# A minibinder against glycine cleavage system H protein

This site on glycine cleavage system H protein posed a mixed chemical problem: acidic side chains lay close to a tyrosine, a valine and exposed backbone groups. A binder had to cover nonpolar surface without stripping water from charged groups and leaving them unpaired. All structures and binding outcomes here were computed, not measured.

Target sequence: MVNVPEGLRYTKTHEWVNVEDGVATMGATDYAQSELGDITYIELPEPGTEVTQTEPMGVIESVKAASDVYAAVSGEVTEINQDVVDAPETVNSSPYDAWFVRIRMSNPEELDNLMNAEDYETYVAEQEGGH

Starting binder sequence: SSAEVVYALKMTVRNLFKRFRKIRAEGAPESAVEELEGDILATMEIVKAEIQRYRYEPVARERLERLYHQLEKVLDAVREELEEMRRRQ

Co-folded model of the target and the binder:
């Protein structure tokens, strides 16, 4: 059973998003870290980078797998979490505290494209069943 | 500097993981997997020496200890792969 906190928004590529005052804070979900296994390397865009919803913006690597990190919303990256880059294993232990980037949203309506916790739980259950 | 050493070893370790992931995805002769095991073990000895060298620099030491931990995990994974390959013979 994966942890899916209420109050967050979720992408189909397994990113979570918390929004406050027009700024989106995002990271990888508990499901994402469980599927990747032991995470060893994370690369994130620099502050000032423009990102577009659903497009790759970074890389997350583990002992056994590598995957892109996709932007959950469009906007400008204003901050990166250097602590997570320096200690990638924190994504495994505390995925919802191990945020990656903060994005000043350019199009808040894009949040309507994202799943709530209930819909994401259903989506993840289909993924586990469909393997 | 200690930062340069840590970064260089971080990239070395990342490349060892890339080699392992490639072996898993495409397959490889047993000798190639054994070579990777040896390179991991050699890298672990280097990281261990750097941990001792920078033992009074907490940030560098902690980062090097993380790398050593990562190397232990890939070593276990490589040894499991070797065991599996030998079982198939």
């Amino acid at each position: 059973m994966v942890n899916v906190p209420e109050g967050l928004r979720y992408t189909k590529t397994h990113e979570w998003v918390n929004v406050e005052d027009g700024v989106a804070t995002m990271g990888a979900t508990d499901y994402a870290q469980s599927e990747l296994g032991d995470i060893t390397y994370i690369e994130l865009p620099e502050p000032g980078t423009e990102v577009t919803q659903t497009e790759p913006m970074g890389v997350i690597e583990s002992v056994k797998a590598a995957s892109d990190v996709y932007a959950a919303v469009s906007g400008e990256v204003t901050e990166i979490n250097q602590d997570v880059v320096d200690a990638p294993e924190t994504v495994n232990s505390s995925p919802y505290d191990a945020w990656f980037v903060r994005i000043r949203m350019s199009n808040p309506e894009e949040l309507d494209n994202l799943m709530n916790a209930e819909d994401y739980e259903t989506y993840v259950a289909e993924q586990e069943g469909g393997h | 500097s200690s930062a340069e050493v840590v970064y260089a070893l971080k990239m070395t370790v990342r490349n060892l993981f890339k080699r392992f992931r490639k072996i898993r995805a495409e397959g490889a002769p047993e000798s190639a997997v054994e070579e990777l095991e040896g390179d991991i073990l050699a890298t672990m000895e280097i990281v261990k020496a750097e941990i001792q060298r920078y033992r009074y620099e907490p940030v560098a030491r902690e980062r090097l200890e993380r790398l050593y931990h990562q190397l232990e995990k890939v070593l276990d994974a490589v040894r499991e792969e070797l065991e599996e390959m030998r079982r198939r013979q």

The 89-residue binder met the target through helices 1 and 3. Each trial made one or more swaps in the reference, meaning the best binder so far, which was initially the starting design.

## Helix 1 at target Y41

The binder with K10F was a far weaker predicted hit than the reference. On helix 1, K10 had rested against target Y41 and hydrogen-bonded to the backbone of target V85. Phenylalanine still reached the tyrosine but could not donate that bond, and binder M11 lost its contact with Y41.

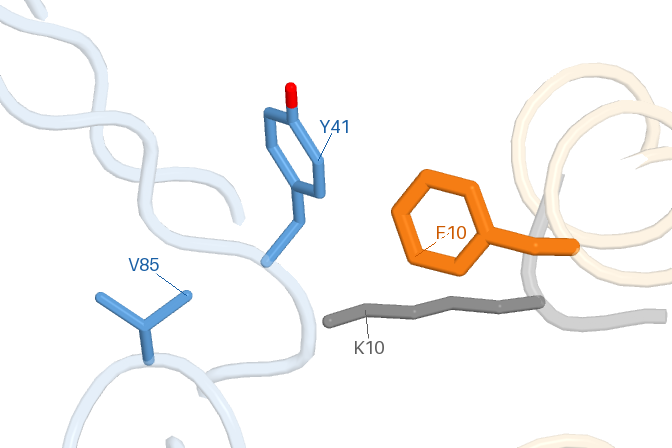
K10F beside target Y41 and V85, with the old side chain gray, the new one orange and target residues blue. These views use one predicted model apiece and draw its polar contacts as dashes; a bond that most other predictions lack is treated as absent in the text.

A trial of K10Y seemed to hurt predicted binding severely. Tyrosine offered a hydroxyl, but the variant could not be placed reliably on the target. A rigid, neutral ring was apparently a poor substitute for a flexible, charged chain.

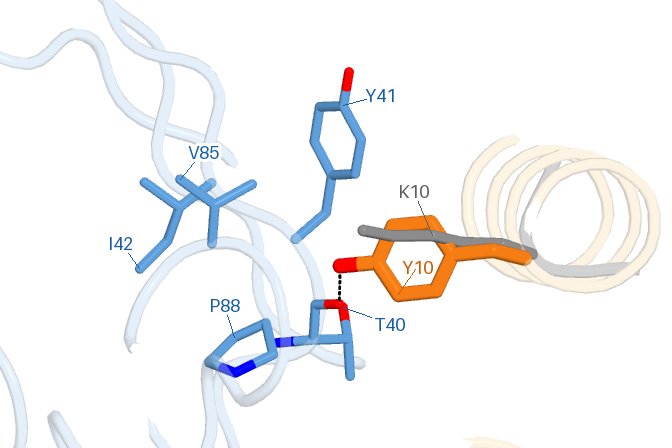
K10Y with target T40, Y41, I42, V85 and P88.

With R14E, binding was expected to be badly compromised. R14, on helix 1, had lain against target Y41, hydrogen-bonded to it and formed a salt bridge with target E61. No dependable pose emerged for the variant, plausibly because one acid now faced another.

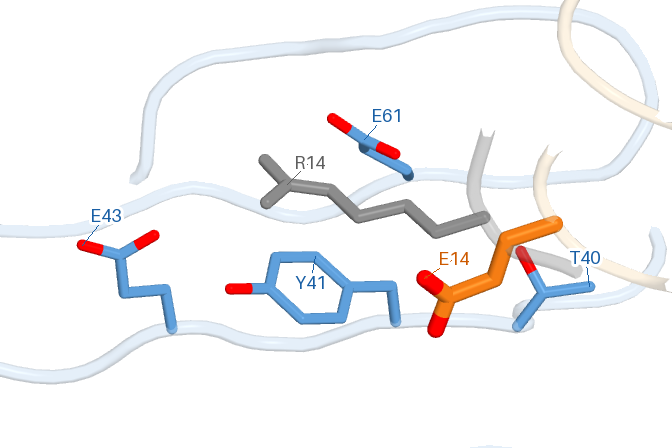
R14E with target T40, Y41, E43 and E61.

## Helices 1 and 3 across target D38 to Y41 and V63

For the variant with F20M and Q70N, modelled binding was weaker than that of the reference. On helix 1, methionine gave up the contact F20 had made with target V63. On helix 3, the shorter asparagine still touched target T40 but lost glutamine's hydrogen bond to its backbone. Binder K73 gained contact with target V63 as binder R21 and V74 lost it, and binder R66 stopped packing against target E89. Neither swap could be blamed alone.

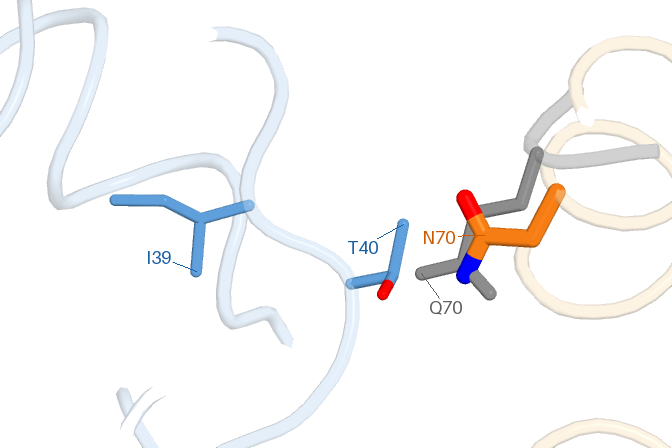
Q70N with target I39 and T40.

The V74Y binder was predicted to be a much weaker hit than the reference. V74, on helix 3, had sat against target V63, whereas the tyrosine variant had no trustworthy placement. The ring may have been too large for the space.

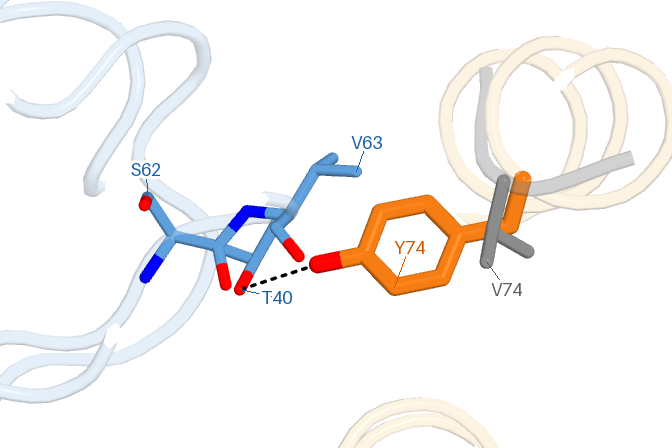
V74Y with target T40, S62 and V63.

K10S appeared to hurt computed binding, though less than the aromatic swaps there. The short serine kept no stable contact with the target, giving up both Y41 and V85, and binder M11 again came away from target Y41.

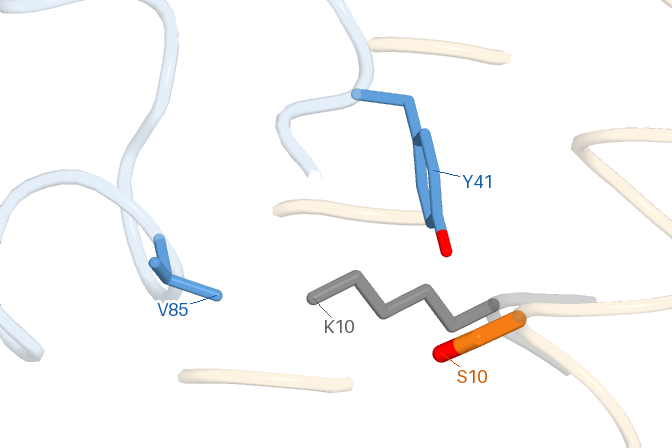
K10S with target Y41 and V85.

The prediction for K73N was that binding would be compromised. K73, on helix 3, had packed against target D38 and formed a salt bridge with it. Asparagine only grazed that acid, and binder V74 lost target V63. Reduced reach, lost charge or both could have been responsible.

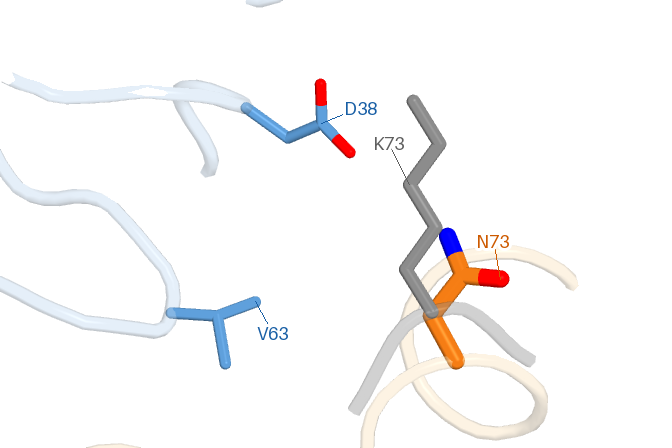
K73N with target D38 and V63.

## The binder's basic side chains

When R14K and R21E were assessed together, predicted binding fell far below that of the reference. R21, on helix 1, had stretched across target E61, V63, K64 and A65, pairing with the charge of E61 and hydrogen-bonding to the target's S62 backbone. The variant's pose was uncertain. Repulsion from E61 was a likely factor, although losing arginine at binder position 14 may also have mattered.

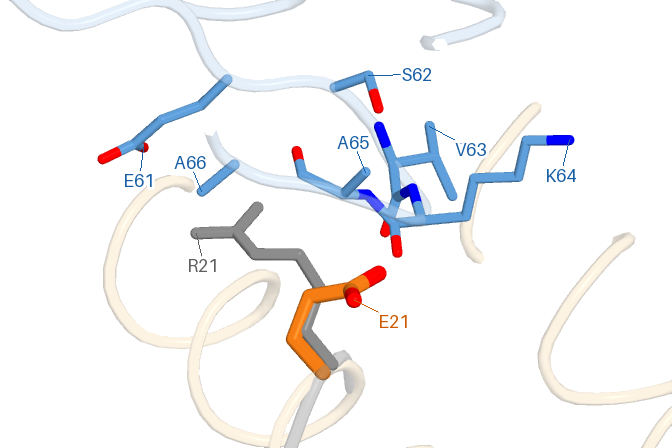
R21E, overlaid on the reference pose, with target E61 through A66.

The binder with R14V and R21W was a far weaker computed hit than the reference. Both arginines that had paired with target E61 were gone, and no convincing complex formed. Hydrophobic side chains apparently could not replace this polar network, though the individual effects were not separated.

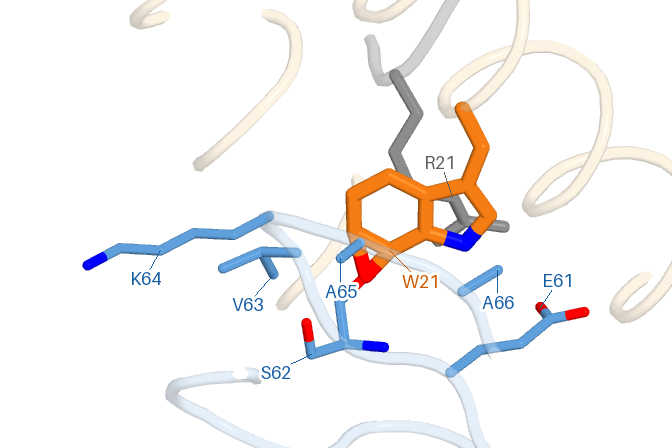
R21W with target E61 through A66.

Combining R63E with R66E seemed to hurt modelled binding greatly. On helix 3, R63 had formed a salt bridge with target D86, while R66 had lain along target A87 and E89 and paired with the latter. The variant found no reliable orientation, consistent with repulsion at this acidic patch from either or both glutamates.

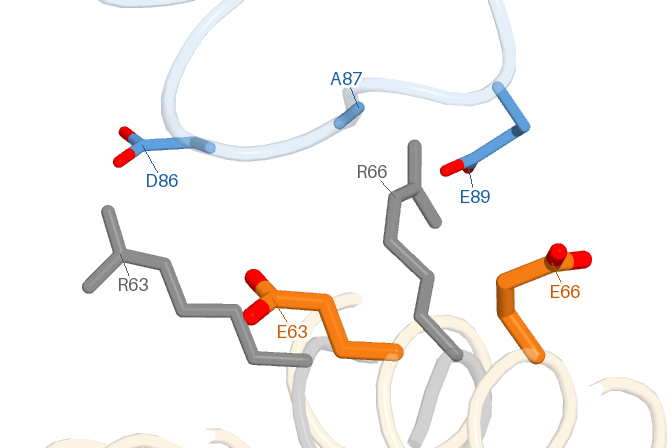
R63E and R66E with target D86, A87 and E89.

With K10H, binding was expected to be heavily compromised. Histidine kept the contact with target Y41 but lost the hydrogen bond to target V85. Being mostly neutral, it shared with the other replacements here a lack of lysine's long, charged reach.

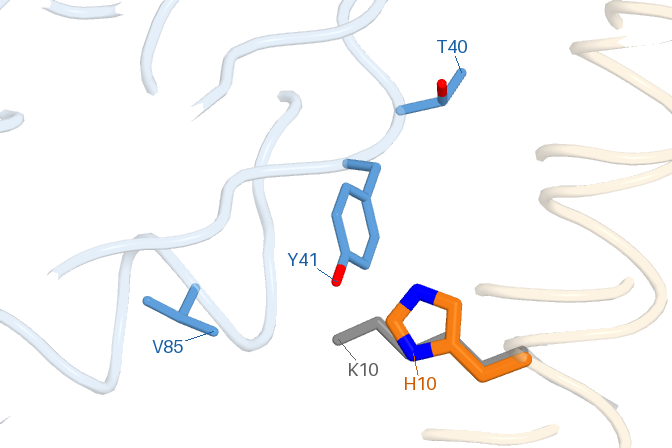
K10H with target T40, Y41 and V85.

For the R24L variant, predicted binding was stronger than that of the reference. On helix 1, R24 had only brushed target K64, whereas leucine packed against it. The swap probably relieved repulsion between like charges and offered a nonpolar partner to the lysine's carbon chain. Binder K10 lost its hydrogen bond to target V85, suggesting that this bond alone did not explain the preference for lysine there. R24L was carried into the new reference.

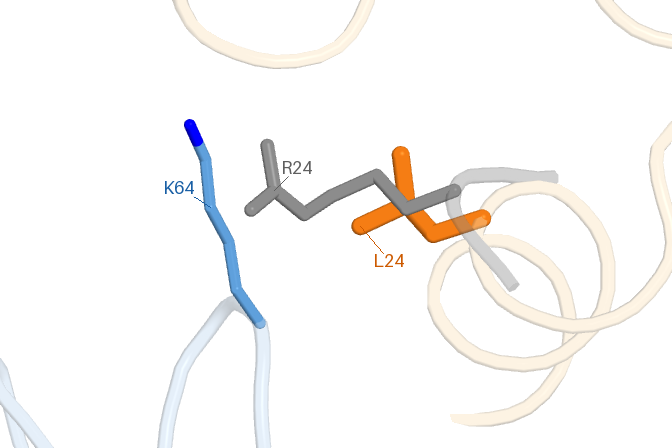
R24L with target K64.

## The target's V63 loop and its surroundings

The binder with M11F and R21M was a much weaker predicted hit than the reference. M11, on helix 1, had touched target Y41, and R21 had held target E61 and the S62 backbone. The variant could not be positioned with confidence. Methionine lacked arginine's polar groups, but crowding by the new phenylalanine could not be excluded.

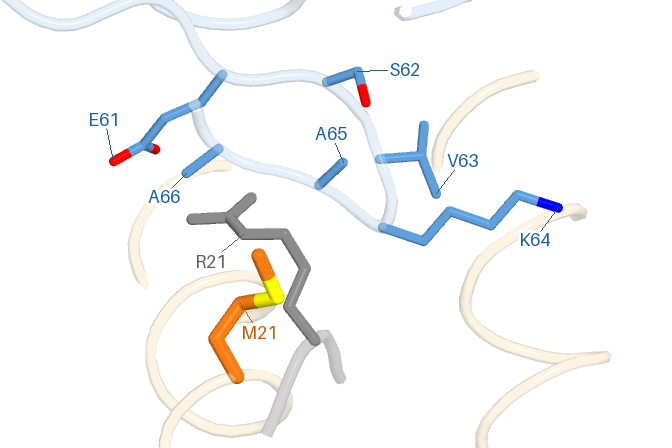
R21M with target E61 through A66.

Pairing F17L with K73L seemed to help predicted binding. On helix 1, L17 kept phenylalanine's contacts with target T40 and V63. On helix 3, L73 still lay against target D38, without the salt bridge. These contacts did not explain the gain, and neither swap was tested alone. Set beside K73N, the result hinted that packing mattered more than charge at position 73. Both swaps joined the reference.

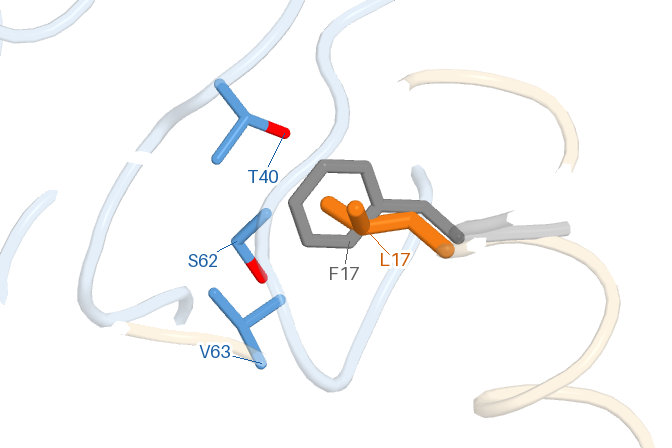
F17L with target T40, S62 and V63.

R21K was expected to leave binding severely compromised. Lysine preserved the hydrogen bond to the target's S62 backbone and the packing against K64 and A65, but lost target V63 and all contact with E61, including the salt bridge. Positive charge alone seemed insufficient: arginine's longer reach and branched head probably let it engage the acid and the backbone at once.

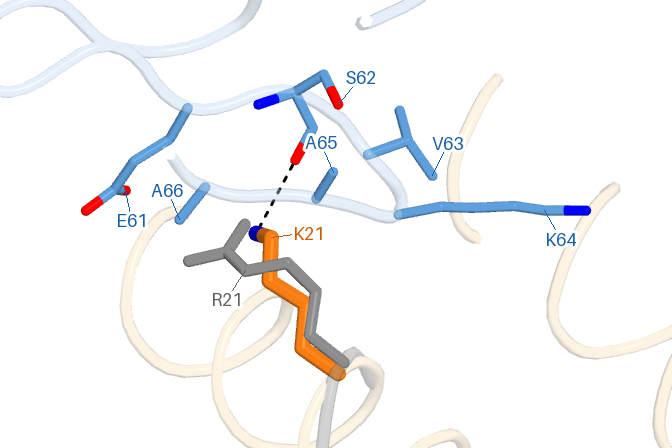
R21K with target E61 through A66.

Assessed against the reference, the V74G variant had stronger modelled binding. Glycine scarcely reached target V63, where valine had packed, and binder L17 also lost contact with V63. The contacts therefore offered no explanation, and glycine usually destabilizes a helix. Together with V74Y, the result suggested that less bulk suited this spot. V74G was carried forward.

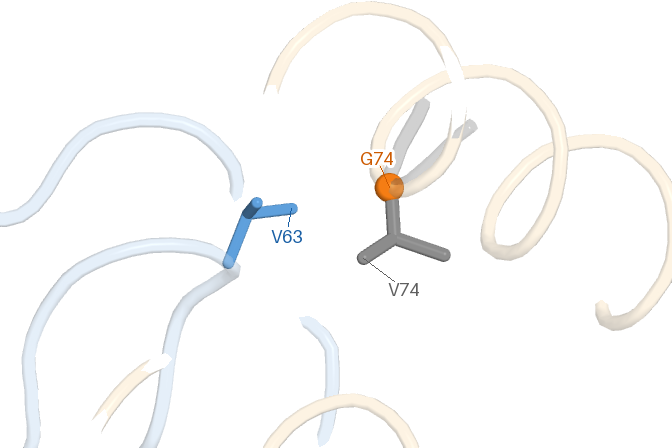
V74G with target V63.

## The edges at target K64 and D86

The binder with L24M was predicted to be a hit comparable to the reference. Methionine did not maintain leucine's contact with target K64, and binder R21 lost target A66. This suggested that the benefit of R24L owed more to removing arginine than to specific packing. L24 stayed.

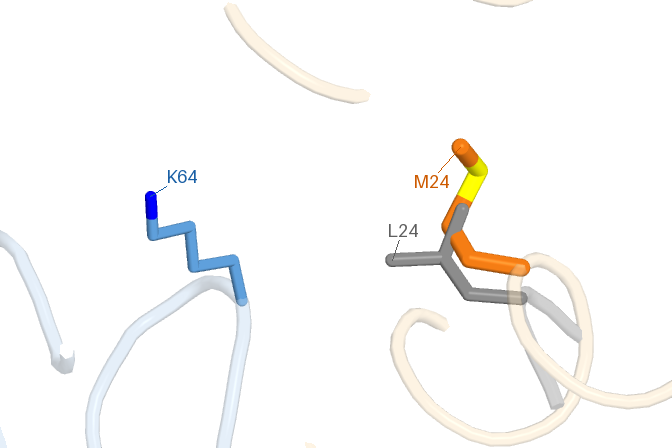
L24M with target K64.

R63K seemed neutral for computed binding. Lysine preserved the salt bridge with target D86 and also packed against it, so either positive side chain appeared adequate here. The reference kept R63.

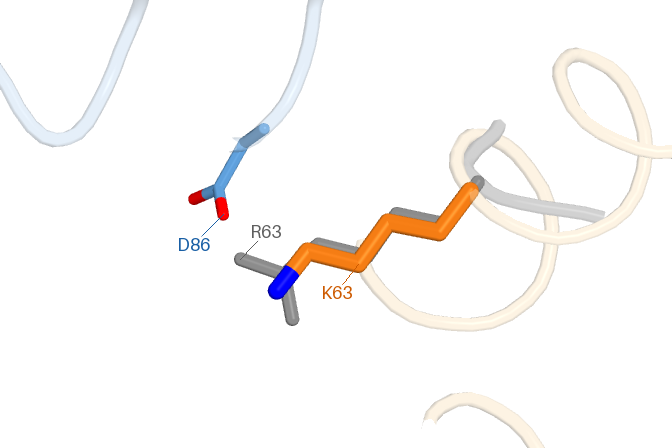
R63K with target D86.

## The whole interface

The best design carried F17L, R24L, K73L and V74G. Its predicted binding was far better than that of the starting design, and its interface was modelled with confidence. That interface also included salt bridges from binder R14 to target E43 and from binder E80 to target K64.

Final binder sequence: SSAEVVYALKMTVRNLLKRFRKILAEGAPESAVEELEGDILATMEIVKAEIQRYRYEPVARERLERLYHQLELGLDAVREELEEMRRRQ

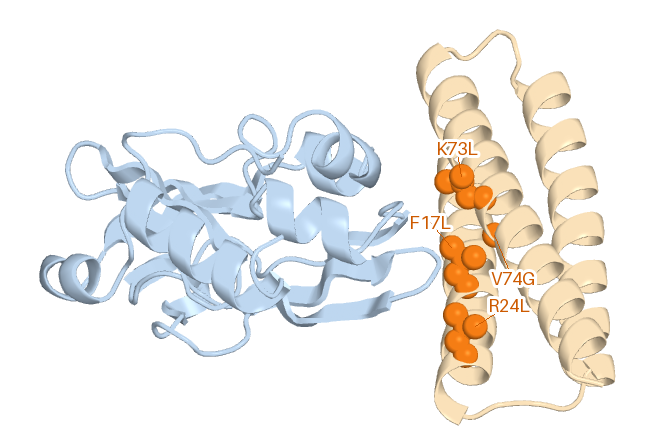
The final complex, with the target pale blue, the binder pale orange and side chains that differ from the start as orange spheres.

The predictions favored a helix 1 with lysine at position 10 against target Y41, arginine at 14 spanning target Y41 and E61, and arginine at 21 joining target E61 to the S62 backbone. On helix 3, they favored positive charges at 63 and 66 facing target D86 and E89, with lysine acceptable at 63. Binder M11, F20, R66 and Q70 looked worth keeping, although each was changed only alongside another residue.

Elsewhere, the predictions preferred leucine or methionine at binder position 24 beside target K64, and minimal bulk at 74 beside target V63. Leucines at 17 and 73 were favored as a pair. They disfavored acids facing the target's acids, rings or serine at 10, asparagine at 73, a large aromatic at 74, and even the conservative swap to lysine at 21.